User: The target is Activator of Hsp90 ATPase homolog 1-like protein from Micromonospora, and the binder is a nanobody. Every structure and every outcome discussed here is a computer prediction, not a laboratory measurement.
Target sequence: MLHMWDENLVGLWDSGPYDYGVMESSWICLRGDGTGWSAWANAAGGASLSQLTWICPHEGQVELRYTWTASGTGSPGAPPALTEVDEEGPDDTLVRTTFAVSMDMPSIGGPPVMTLHFEESVECSHRYGLLTREADHLLARSRQEQGSPSAP
Starting binder sequence: QVQLQESGGGLVQAGGSLRLSCAASGNLDNITISGWYRQAPGKERELVAGISSSGGTYYADSVKGRFTISRDNAKNTVYLQMNSLKPEDTAVYYCAVAQRSEKRTYNSRYYWGQGTQVTVSS

Here is the predicted structure of the unmutated complex.
């Protein structure tokens, strides 16, 4: 069986430790079953959430296939939840990049954090700090919310 | 590349008003938020106000009710109307924008103006 999930990628990853300037932040959640999602938000309430699948076709390489994206206005929080959806639909974006995982010093200071480094940007960031390996809990506005992705 | 040019700073008495302008030029595709930061001597730069491409706004608690951010898309210009100014508002004010790609394979880029001085005398 050719299932190429690198366990080091499983988790919820946050660009926050590496965000200088703090106008935008990104999140990537990669689940052990090859599913996941990504999100971004800005300080003025713009936000987007995307569903994706992922594999590691070769050691140190990840491929993310986006399937659905919703954008609009998000609630405060990390990661955001959409409170108003302006646009949503199928997304066929394919992102392929090499990566590395190591302990690194955040740009914003503080103790070292487990860091996911991408050769090519993912959600417009090269570096993400690990929030948790428990990837199943990211359900805000995901398909796991029984098909009702948007509120108000 | 994005170029940002601030104007409108100066000296004003407490209680007065100023309007800062930030004219943008260059490749303006996919700017998701434009904003104003300020930096007083010896302090870290802080985000004062922001306006998203969809029209949402952000204000720091210290300026809510006194400052208003707005945008004129025809002129590619963002404004910060500053009313009821206090000596604590004295700082260099910087216009900033974030530019993202919908393709997710391009880096976020942040662009800054040169800064304009605002001085509020008591």
């Amino acid at each position: 069986m050719l299932h190429m999930w690198d366990e080091n990628l499983v988790g919820l990853w946050d660009s926050g430790p590496y965000d200088y300037g703090v106008m935008e932040s990104s999140w990537i959640c990669l689940r052990g079953d090859g599913t996941g999602w990504s999100a971004w938000a800005n300080a003025a309430g713009g936000a987007s959430l995307s569903q994706l699948t992922w594999i590691c076709p070769h050691e140190g390489q990840v491929e993310l296939r986006y399937t659905w994206t919703a954008s609009g206005t998000g609630s405060p929080g990390a990661p955001p939840a959409l409170t108003e959806v302006d646009e949503e639909g199928p997304d066929d974006t394919l992102v392929r990049t090499t990566f590395a995982v190591s302990m690194d010093m955040p740009s914003i200071g503080g103790p070292p954090v487990m860091t996911l480094h991408f050769e090519e940007s993912v959600e417009c960031s090269h570096r993400y700090g690990l929030l948790t390996r428990e990837a199943d809990h990211l359900l805000a506005r995901s398909r796991q919310e029984q098909g009702s992705p948007s509120a108000p | 590349q994005v170029q940002l040019q601030e104007s409108g700073g100066g000296l004003v008495q407490a209680g007065g008003s100023l309007r800062l302008s930030c004219a943008a030029s260059g490749n303006l595709d996919n700017i998701t938020i434009s904003g104003w930061y300020r930096q007083a001597p010896g302090k870290e730069r802080e985000l004062v106000a922001g306006i998203s491409s969809s029209g949402g706004t952000y204000y720091a608690d210290s300026v809510k009710g006194r400052f208003t951010i707005s945008r004129d898309n025809a002129k590619n210009t963002v404004y910060l109307q500053m009313n009821s100014l206090k000596p604590e508002d004295t700082a260099v004010y910087y216009c900033a924008v974030a530019q993202r790609s919908e393709k997710r394979t391009y880096n976020s880029r942040y662009y800054w103006g040169q800064g304009t001085q605002v001085t509020v005398s008591s």
The first candidate pairs two CDR2 substitutions, S52Y and Y58V. Do they improve binding, or are they a liability?

Model: Numbering here simply counts along each chain. In the baseline, binder S52 sits against target A44, and binder Y58 covers target A43 and A44. The pair is a predicted liability, and a large one: the model no longer places either new side chain reliably. Valine gives up the broad aromatic face of Y58 while tyrosine adds bulk at 52, so either could be responsible, and this candidate can't separate them. The baseline stays as it was.

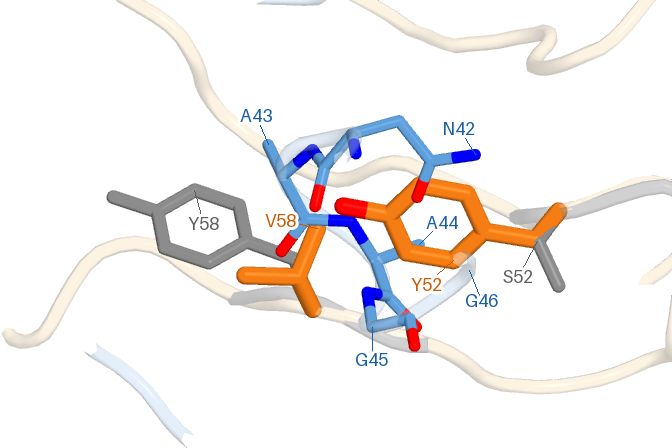
S52Y and Y58V near target residues N42, A43, A44, G45 and G46, with the old side chains in gray, the new ones in orange and the target in blue. Each close-up shows one of several predicted models, with close polar atoms joined by dashes; the text counts only contacts that most of the models share.

User: Next is V97T, at the start of CDR3. I'm deciding whether to order it. Is it better or worse than the baseline?

Model: V97 makes only slight contact with target M23. Neither: predicted binding is about the same, so the baseline is kept. T97 has the same slight contact with M23. The two side chains are close in size, and a spot this lightly used probably has little say in binding.

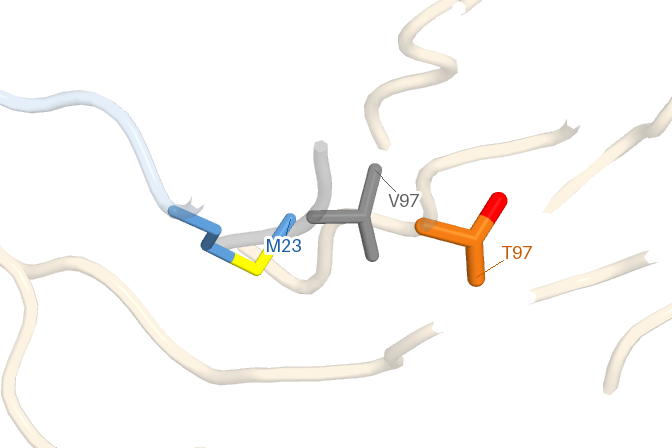
V97T beside target residue M23.

User: Label S34T, in CDR1, as gain, loss or neutral.

Model: S34 has no lasting contact with the target in the baseline. The label is a predicted gain, and S34T is carried forward. T34 now lightly meets target M23. Elsewhere, the backbone of binder Y106 gains a hydrogen bond to target S121, and binder Y110 gains one to target E24. Threonine's extra methyl group may offer M23 a little more nonpolar surface, though the contacts don't show how that would lead to the more distant changes.

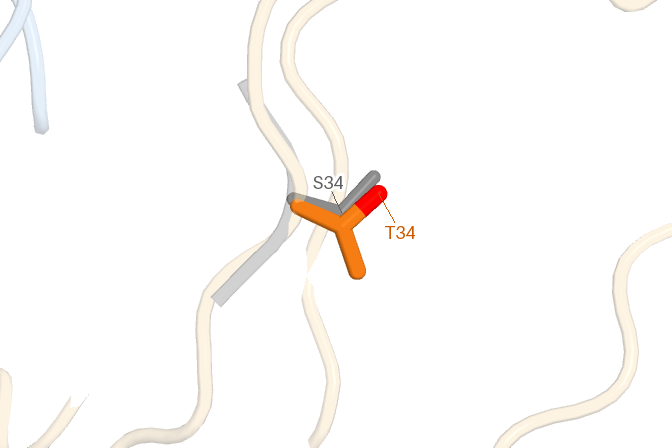
S34T in CDR1, with no target residue close enough to be drawn.

User: With S34T in the baseline, the next candidate is its neighbor, I33Q. Would the complex be more or less stable?

Model: I33 is buried among target M23, N42, A43 and A44. The complex is predicted to be much less stable, and the baseline is unchanged. Q33 has no dependable modelled position. A likely reason is that glutamine puts a polar amide where a greasy side chain had been resting against M23 and the two alanines.

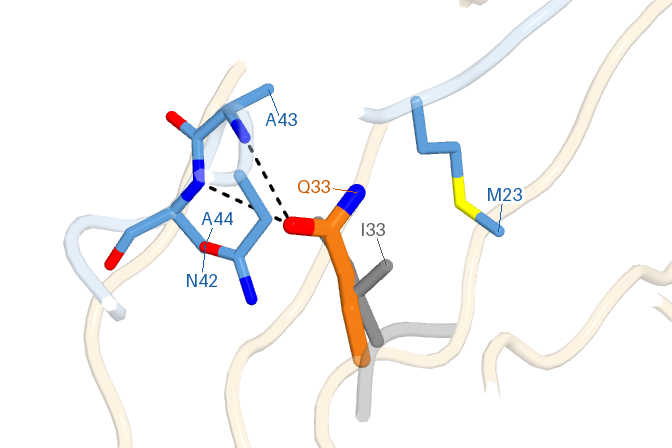
I33Q near target residues M23, N42, A43 and A44.

User: True or false: S52T in CDR2 together with Y110F in CDR3 would boost affinity.

Model: S52 rests against target A44. Y110 lies over target V22 and M23, and its side chain hydrogen-bonds to the backbone of M23 and to E24. False; predicted affinity falls sharply, and the baseline stands. Neither new residue is placed with any confidence. Phenylalanine keeps the ring but lacks the hydroxyl, so it can't make those hydrogen bonds. That may explain the drop, but S52T came along too, and its share is unknown.

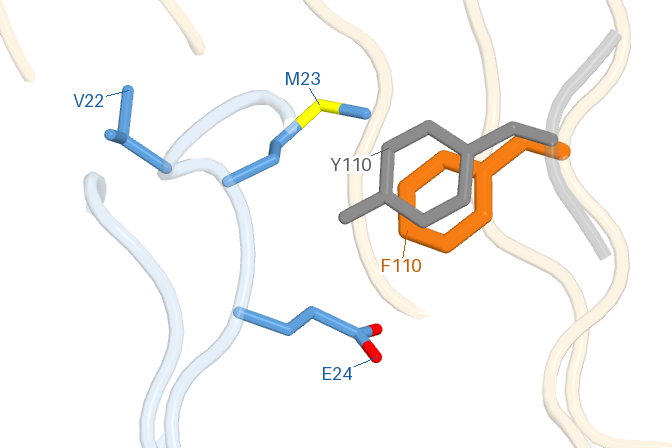
Y110F near target residues V22, M23 and E24.

User: Now two CDR3 substitutions together, K103S and N107D. Do they improve binding, or are they a liability?

Model: K103 has no stable partner on the target. N107 bonds to target S121 through both its backbone and its side chain. Binding is predicted to improve, so both substitutions join the baseline. D107 keeps the S121 bonds and adds contact with target H126, including hydrogen bonds to its side chain and backbone. S103 comes lightly near target T93 and V95. Binder T32 gains a hydrogen bond to target E24, and binder R100 a salt bridge to it. There are losses as well: E44's contact with target Y20, and the bonds from Y106 to S121 and from Y110 to E24. An acidic side chain may suit H126, since histidine can carry positive charge, but the pair can't be credited separately.

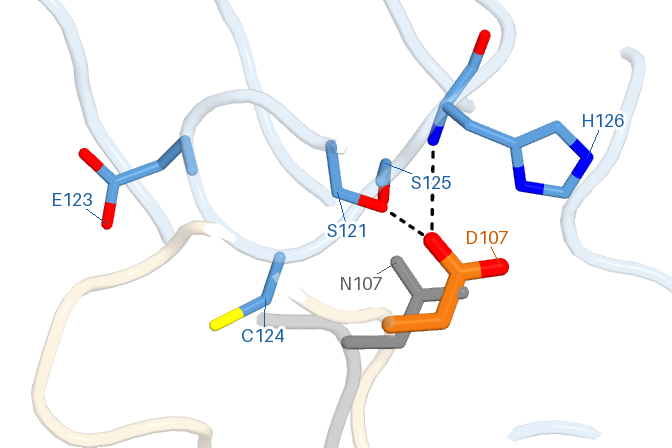
N107D near target residues S121, E123, C124, S125 and H126.

User: From that new baseline, G56F in CDR2. Should I expect better or worse binding if I order it?

Model: G56 has only a faint contact with target A44. Worse: a large predicted drop, so the baseline is retained. F56 grazes target A44, T73 and E84 without settling firmly on any of them, and binder Y110 loses its hydrogen bond to the backbone of M23. The big ring probably costs more in crowding than it earns in contact.

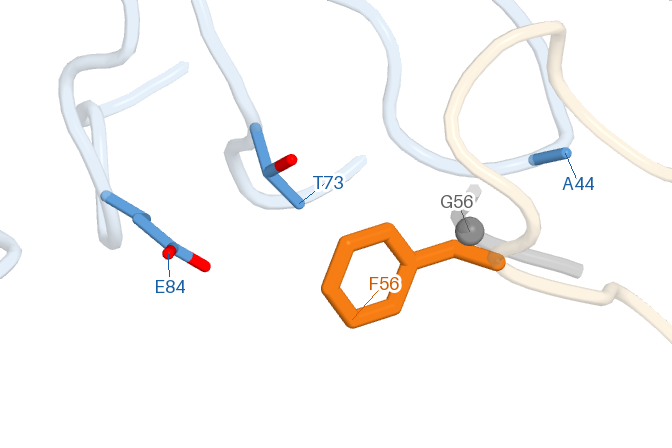
G56F near target residues A44, T73 and E84.

User: Label R104E, in CDR3, as gain, loss or neutral.

Model: R104 is heavily engaged. It lies against target Y66 and E123, hydrogen-bonds to T69, forms a salt bridge with D91, and pairs backbone to backbone with E123 and C124. The label is a predicted loss, a large one, and the baseline is kept. The whole binder shifts, E104 finds no lasting contact, and T32 and R100 both lose contacts with target E24. Reversing the charge probably sets E104 against the acidic D91 and E123.

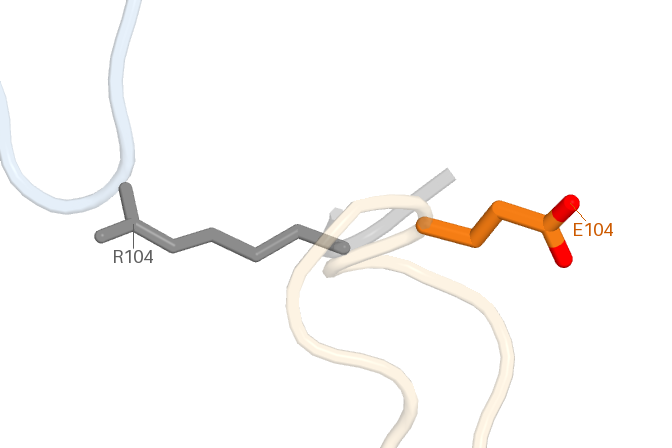
R104E, with the old binder laid onto the new pose and no target residue close enough to be drawn.

User: What about D107L? Would the complex be more or less stable?

Model: D107 holds target S121 and H126 through hydrogen bonds. The complex is predicted to be less stable, a plain loss though not among the most severe, and D107 stays. L107 does rest against target S121, C124 and S125, and Y110 regains its bond to E24. But T32 loses its hydrogen bond to E24, and R100 its salt bridge there. Leucine's side chain can't form hydrogen bonds, so its nonpolar contact seems not to make up the difference.

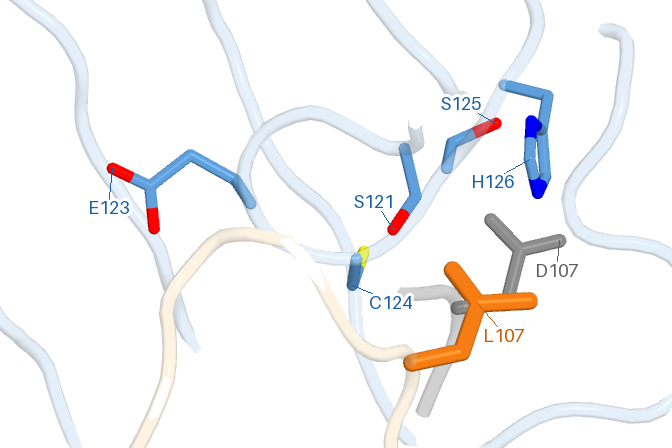
D107L near target residues S121, E123, C124, S125 and H126.

User: Back to position 104. True or false: R104P would boost affinity.

Model: The arginine still has its salt bridge to D91, its bond to T69 and its backbone pairing with E123 and C124. False; predicted affinity goes down by a wide margin, and the baseline holds. P104 only skims target L94 and V95. Y106 picks up backbone pairing with E123, yet R100 loses its salt bridge to E24. Proline has neither a positive charge nor a backbone N-H to donate, which probably undercuts both kinds of contact made by R104.

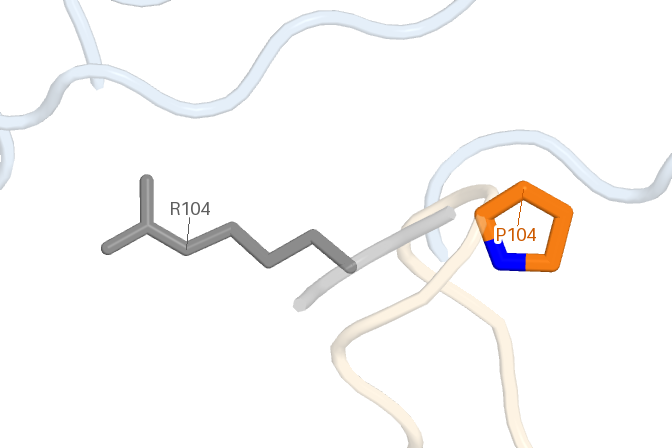
R104P, with the old binder laid onto the new pose and no target residue close enough to be drawn.

User: Y58P puts a different residue at a CDR2 position seen earlier. Does it improve binding, or is it a liability?

Model: Y58 covers target A43 and A44. It's a predicted liability, again a large one, and the baseline is unchanged. The model can't settle on a position for P58. This time Y58 changes alone, so the loss belongs to this position. Proline's small, nonaromatic ring likely can't cover the alanines as tyrosine does.

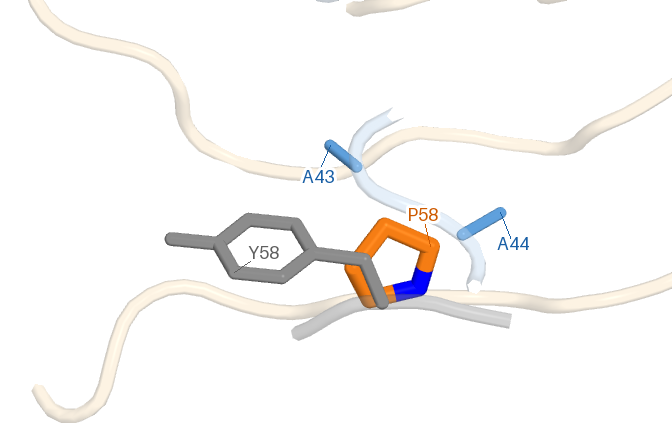
Y58P near target residues A43 and A44.

User: The next candidate joins T57V in CDR2 with R104N in CDR3. Better or worse than the baseline?

Model: T57 makes slight contact with target A44, while R104 has the rich set of contacts already described. Much worse, by prediction, so the baseline remains. V57 keeps its slight contact, but N104 only grazes target T93 and V95. Y106 takes up contact with Y66 and T69, while T32 loses its bonds to E24 and N42. Asparagine is shorter and uncharged, so it can't restore the salt bridge to D91, although T57V may also contribute.

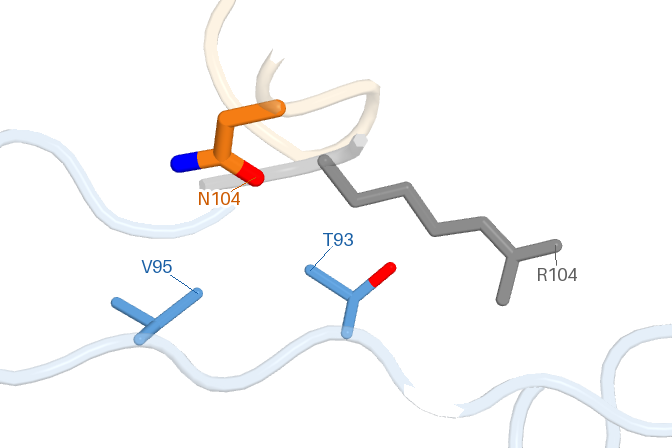
R104N near target residues T93 and V95, with the old binder laid onto the new pose.

User: Label I51V, in CDR2, as gain, loss or neutral.

Model: I51 lies at the edge of the contact with target A44. Neutral: predicted binding is about level, and the baseline is kept. V51 has the same marginal contact. Valine is nonpolar too and only slightly smaller, so little changes.

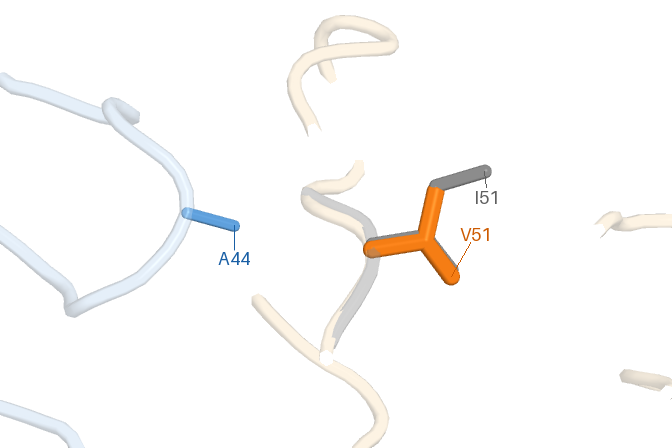
I51V beside target residue A44.

User: Now R104Q with T105S, side by side in CDR3. Would the complex be more or less stable?

Model: Beside the well-anchored R104, T105 rests against target V95 and pairs backbone to backbone with S121. The complex is predicted to be far less stable, and the baseline stays. Neither Q104 nor S105 holds a lasting contact, and D107 loses its bonds to S121. R100 and R109 find new hydrogen bonds to the target's backbone, without rescuing the design. Glutamine is polar but uncharged, so the salt bridge to D91 is gone; how much T105S adds is unclear.

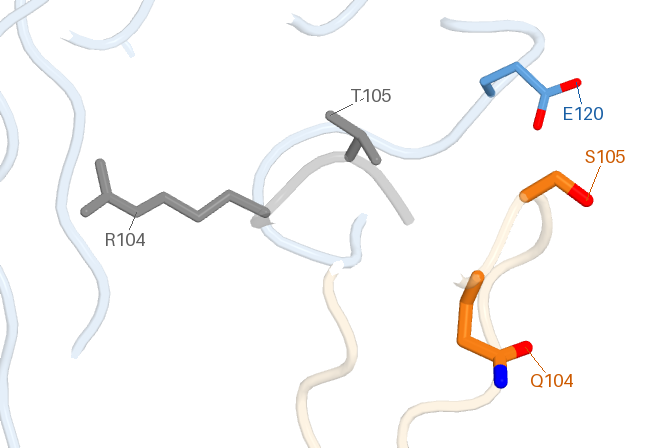
R104Q and T105S near target residue E120, with the old binder laid onto the new pose.

User: True or false: A98Y, in CDR3, would boost affinity.

Model: A98 sits against target E24. False; predicted affinity goes down, a plain loss, and the baseline is retained. Y98 still rests against E24, but S108 loses its hydrogen bond to E24, and D107 and Y110 lose bonds to the backbone of H126 and E24 respectively. The much larger side chain may crowd its neighbors.

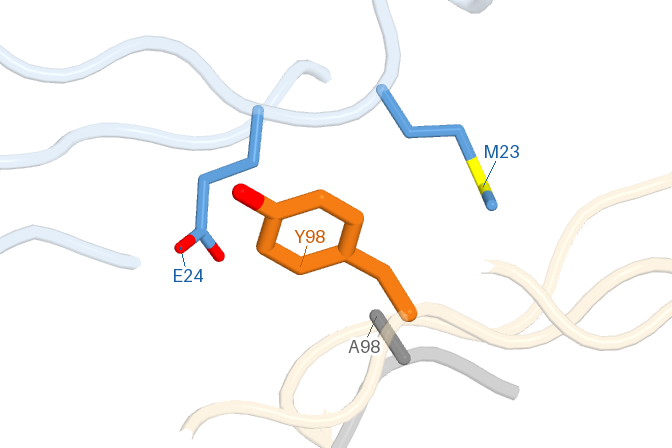
A98Y near target residues M23 and E24.

User: G50L, in CDR2: does it improve binding, or is it a liability?

Model: G50 just reaches target A44. It's a predicted liability, with a large loss, so the baseline stands. L50 does gain contact with target A43, but I33 loses its own contact there, L47 comes away from M23, and T32's backbone loses its bond to N42. The added bulk probably displaces better-placed neighbors.

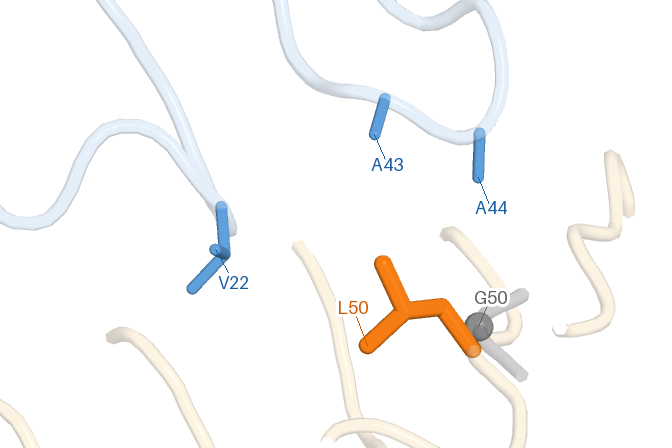
G50L near target residues V22, A43 and A44.

User: And G35K, in CDR1? Would you expect better or worse binding than the baseline?

Model: G35 has a slight contact with target M23. Worse, with a large predicted drop, and the baseline is unchanged. K35 has no trustworthy position in the model. A long, charged side chain is probably a poor fit where glycine had none at all.

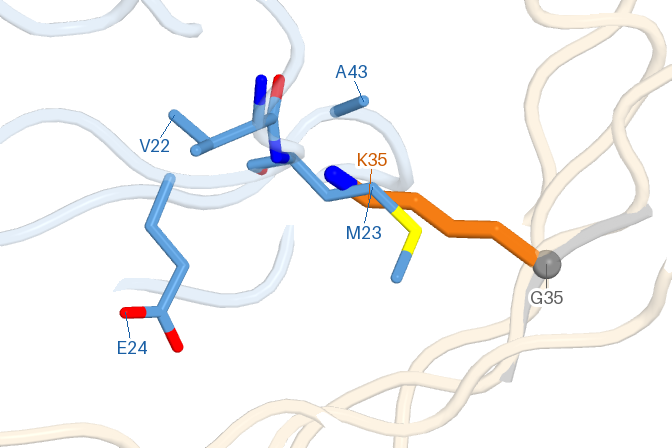
G35K near target residues V22, M23, E24 and A43, with the variant laid onto the baseline's pose.

User: Label S108T, in CDR3, as gain, loss or neutral.

Model: S108 hydrogen-bonds to target E24 and pairs backbone to backbone with C124. The label is a predicted gain, and S108T enters the baseline. T108 keeps both interactions and now also rests against E24. The extra methyl group likely adds contact without sacrificing the hydroxyl.

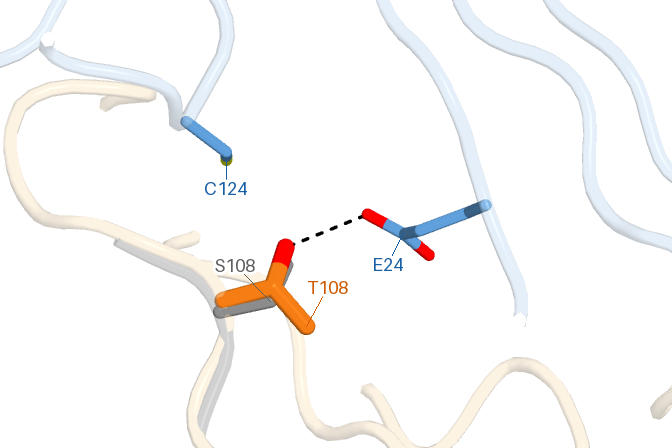
S108T near target residues E24 and C124.

User: Which design finishes as the best?

Model: The one carrying S34T, K103S, N107D and S108T, which is predicted to bind far better than the starting design.
Final binder sequence: QVQLQESGGGLVQAGGSLRLSCAASGNLDNITITGWYRQAPGKERELVAGISSSGGTYYADSVKGRFTISRDNAKNTVYLQMNSLKPEDTAVYYCAVAQRSESRTYDTRYYWGQGTQVTVSS

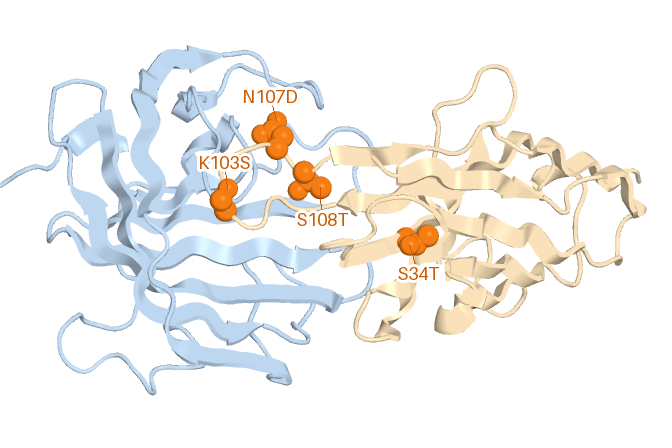
The whole final complex, with the target in pale blue, the binder in pale orange and the side chains that differ from the start as orange spheres.

User: So what does this target want from a binder?

Model: The predictions favor a positive charge at the heart of CDR3. R104 faces target D91 and E123, and glutamate, proline, asparagine and glutamine all fare far worse there, though the last two were tested alongside other substitutions. R100 also reaches acidic residues, E24 and E123, but was never varied.

Around target M23, A43 and A44, they favor nonpolar and aromatic cover: I33 rather than glutamine, and Y58 rather than proline. Valine at 58 also failed, but together with S52Y. Y110 appears to use both its ring and its hydroxyl, though its only test included S52T, so position 52 remains unsettled too.

Near target S121 and H126, D107 is favored over leucine; its advantage over asparagine is less certain, because K103S arrived with it. Small additions can help: threonine is favored over serine at 34 and 108.

What to avoid is bulk in tight places. G35, G50, G56 and A98 all lose out to larger side chains, even when the newcomer touches the target. V97T and I51V change little, so those positions look tolerant of similar-sized residues.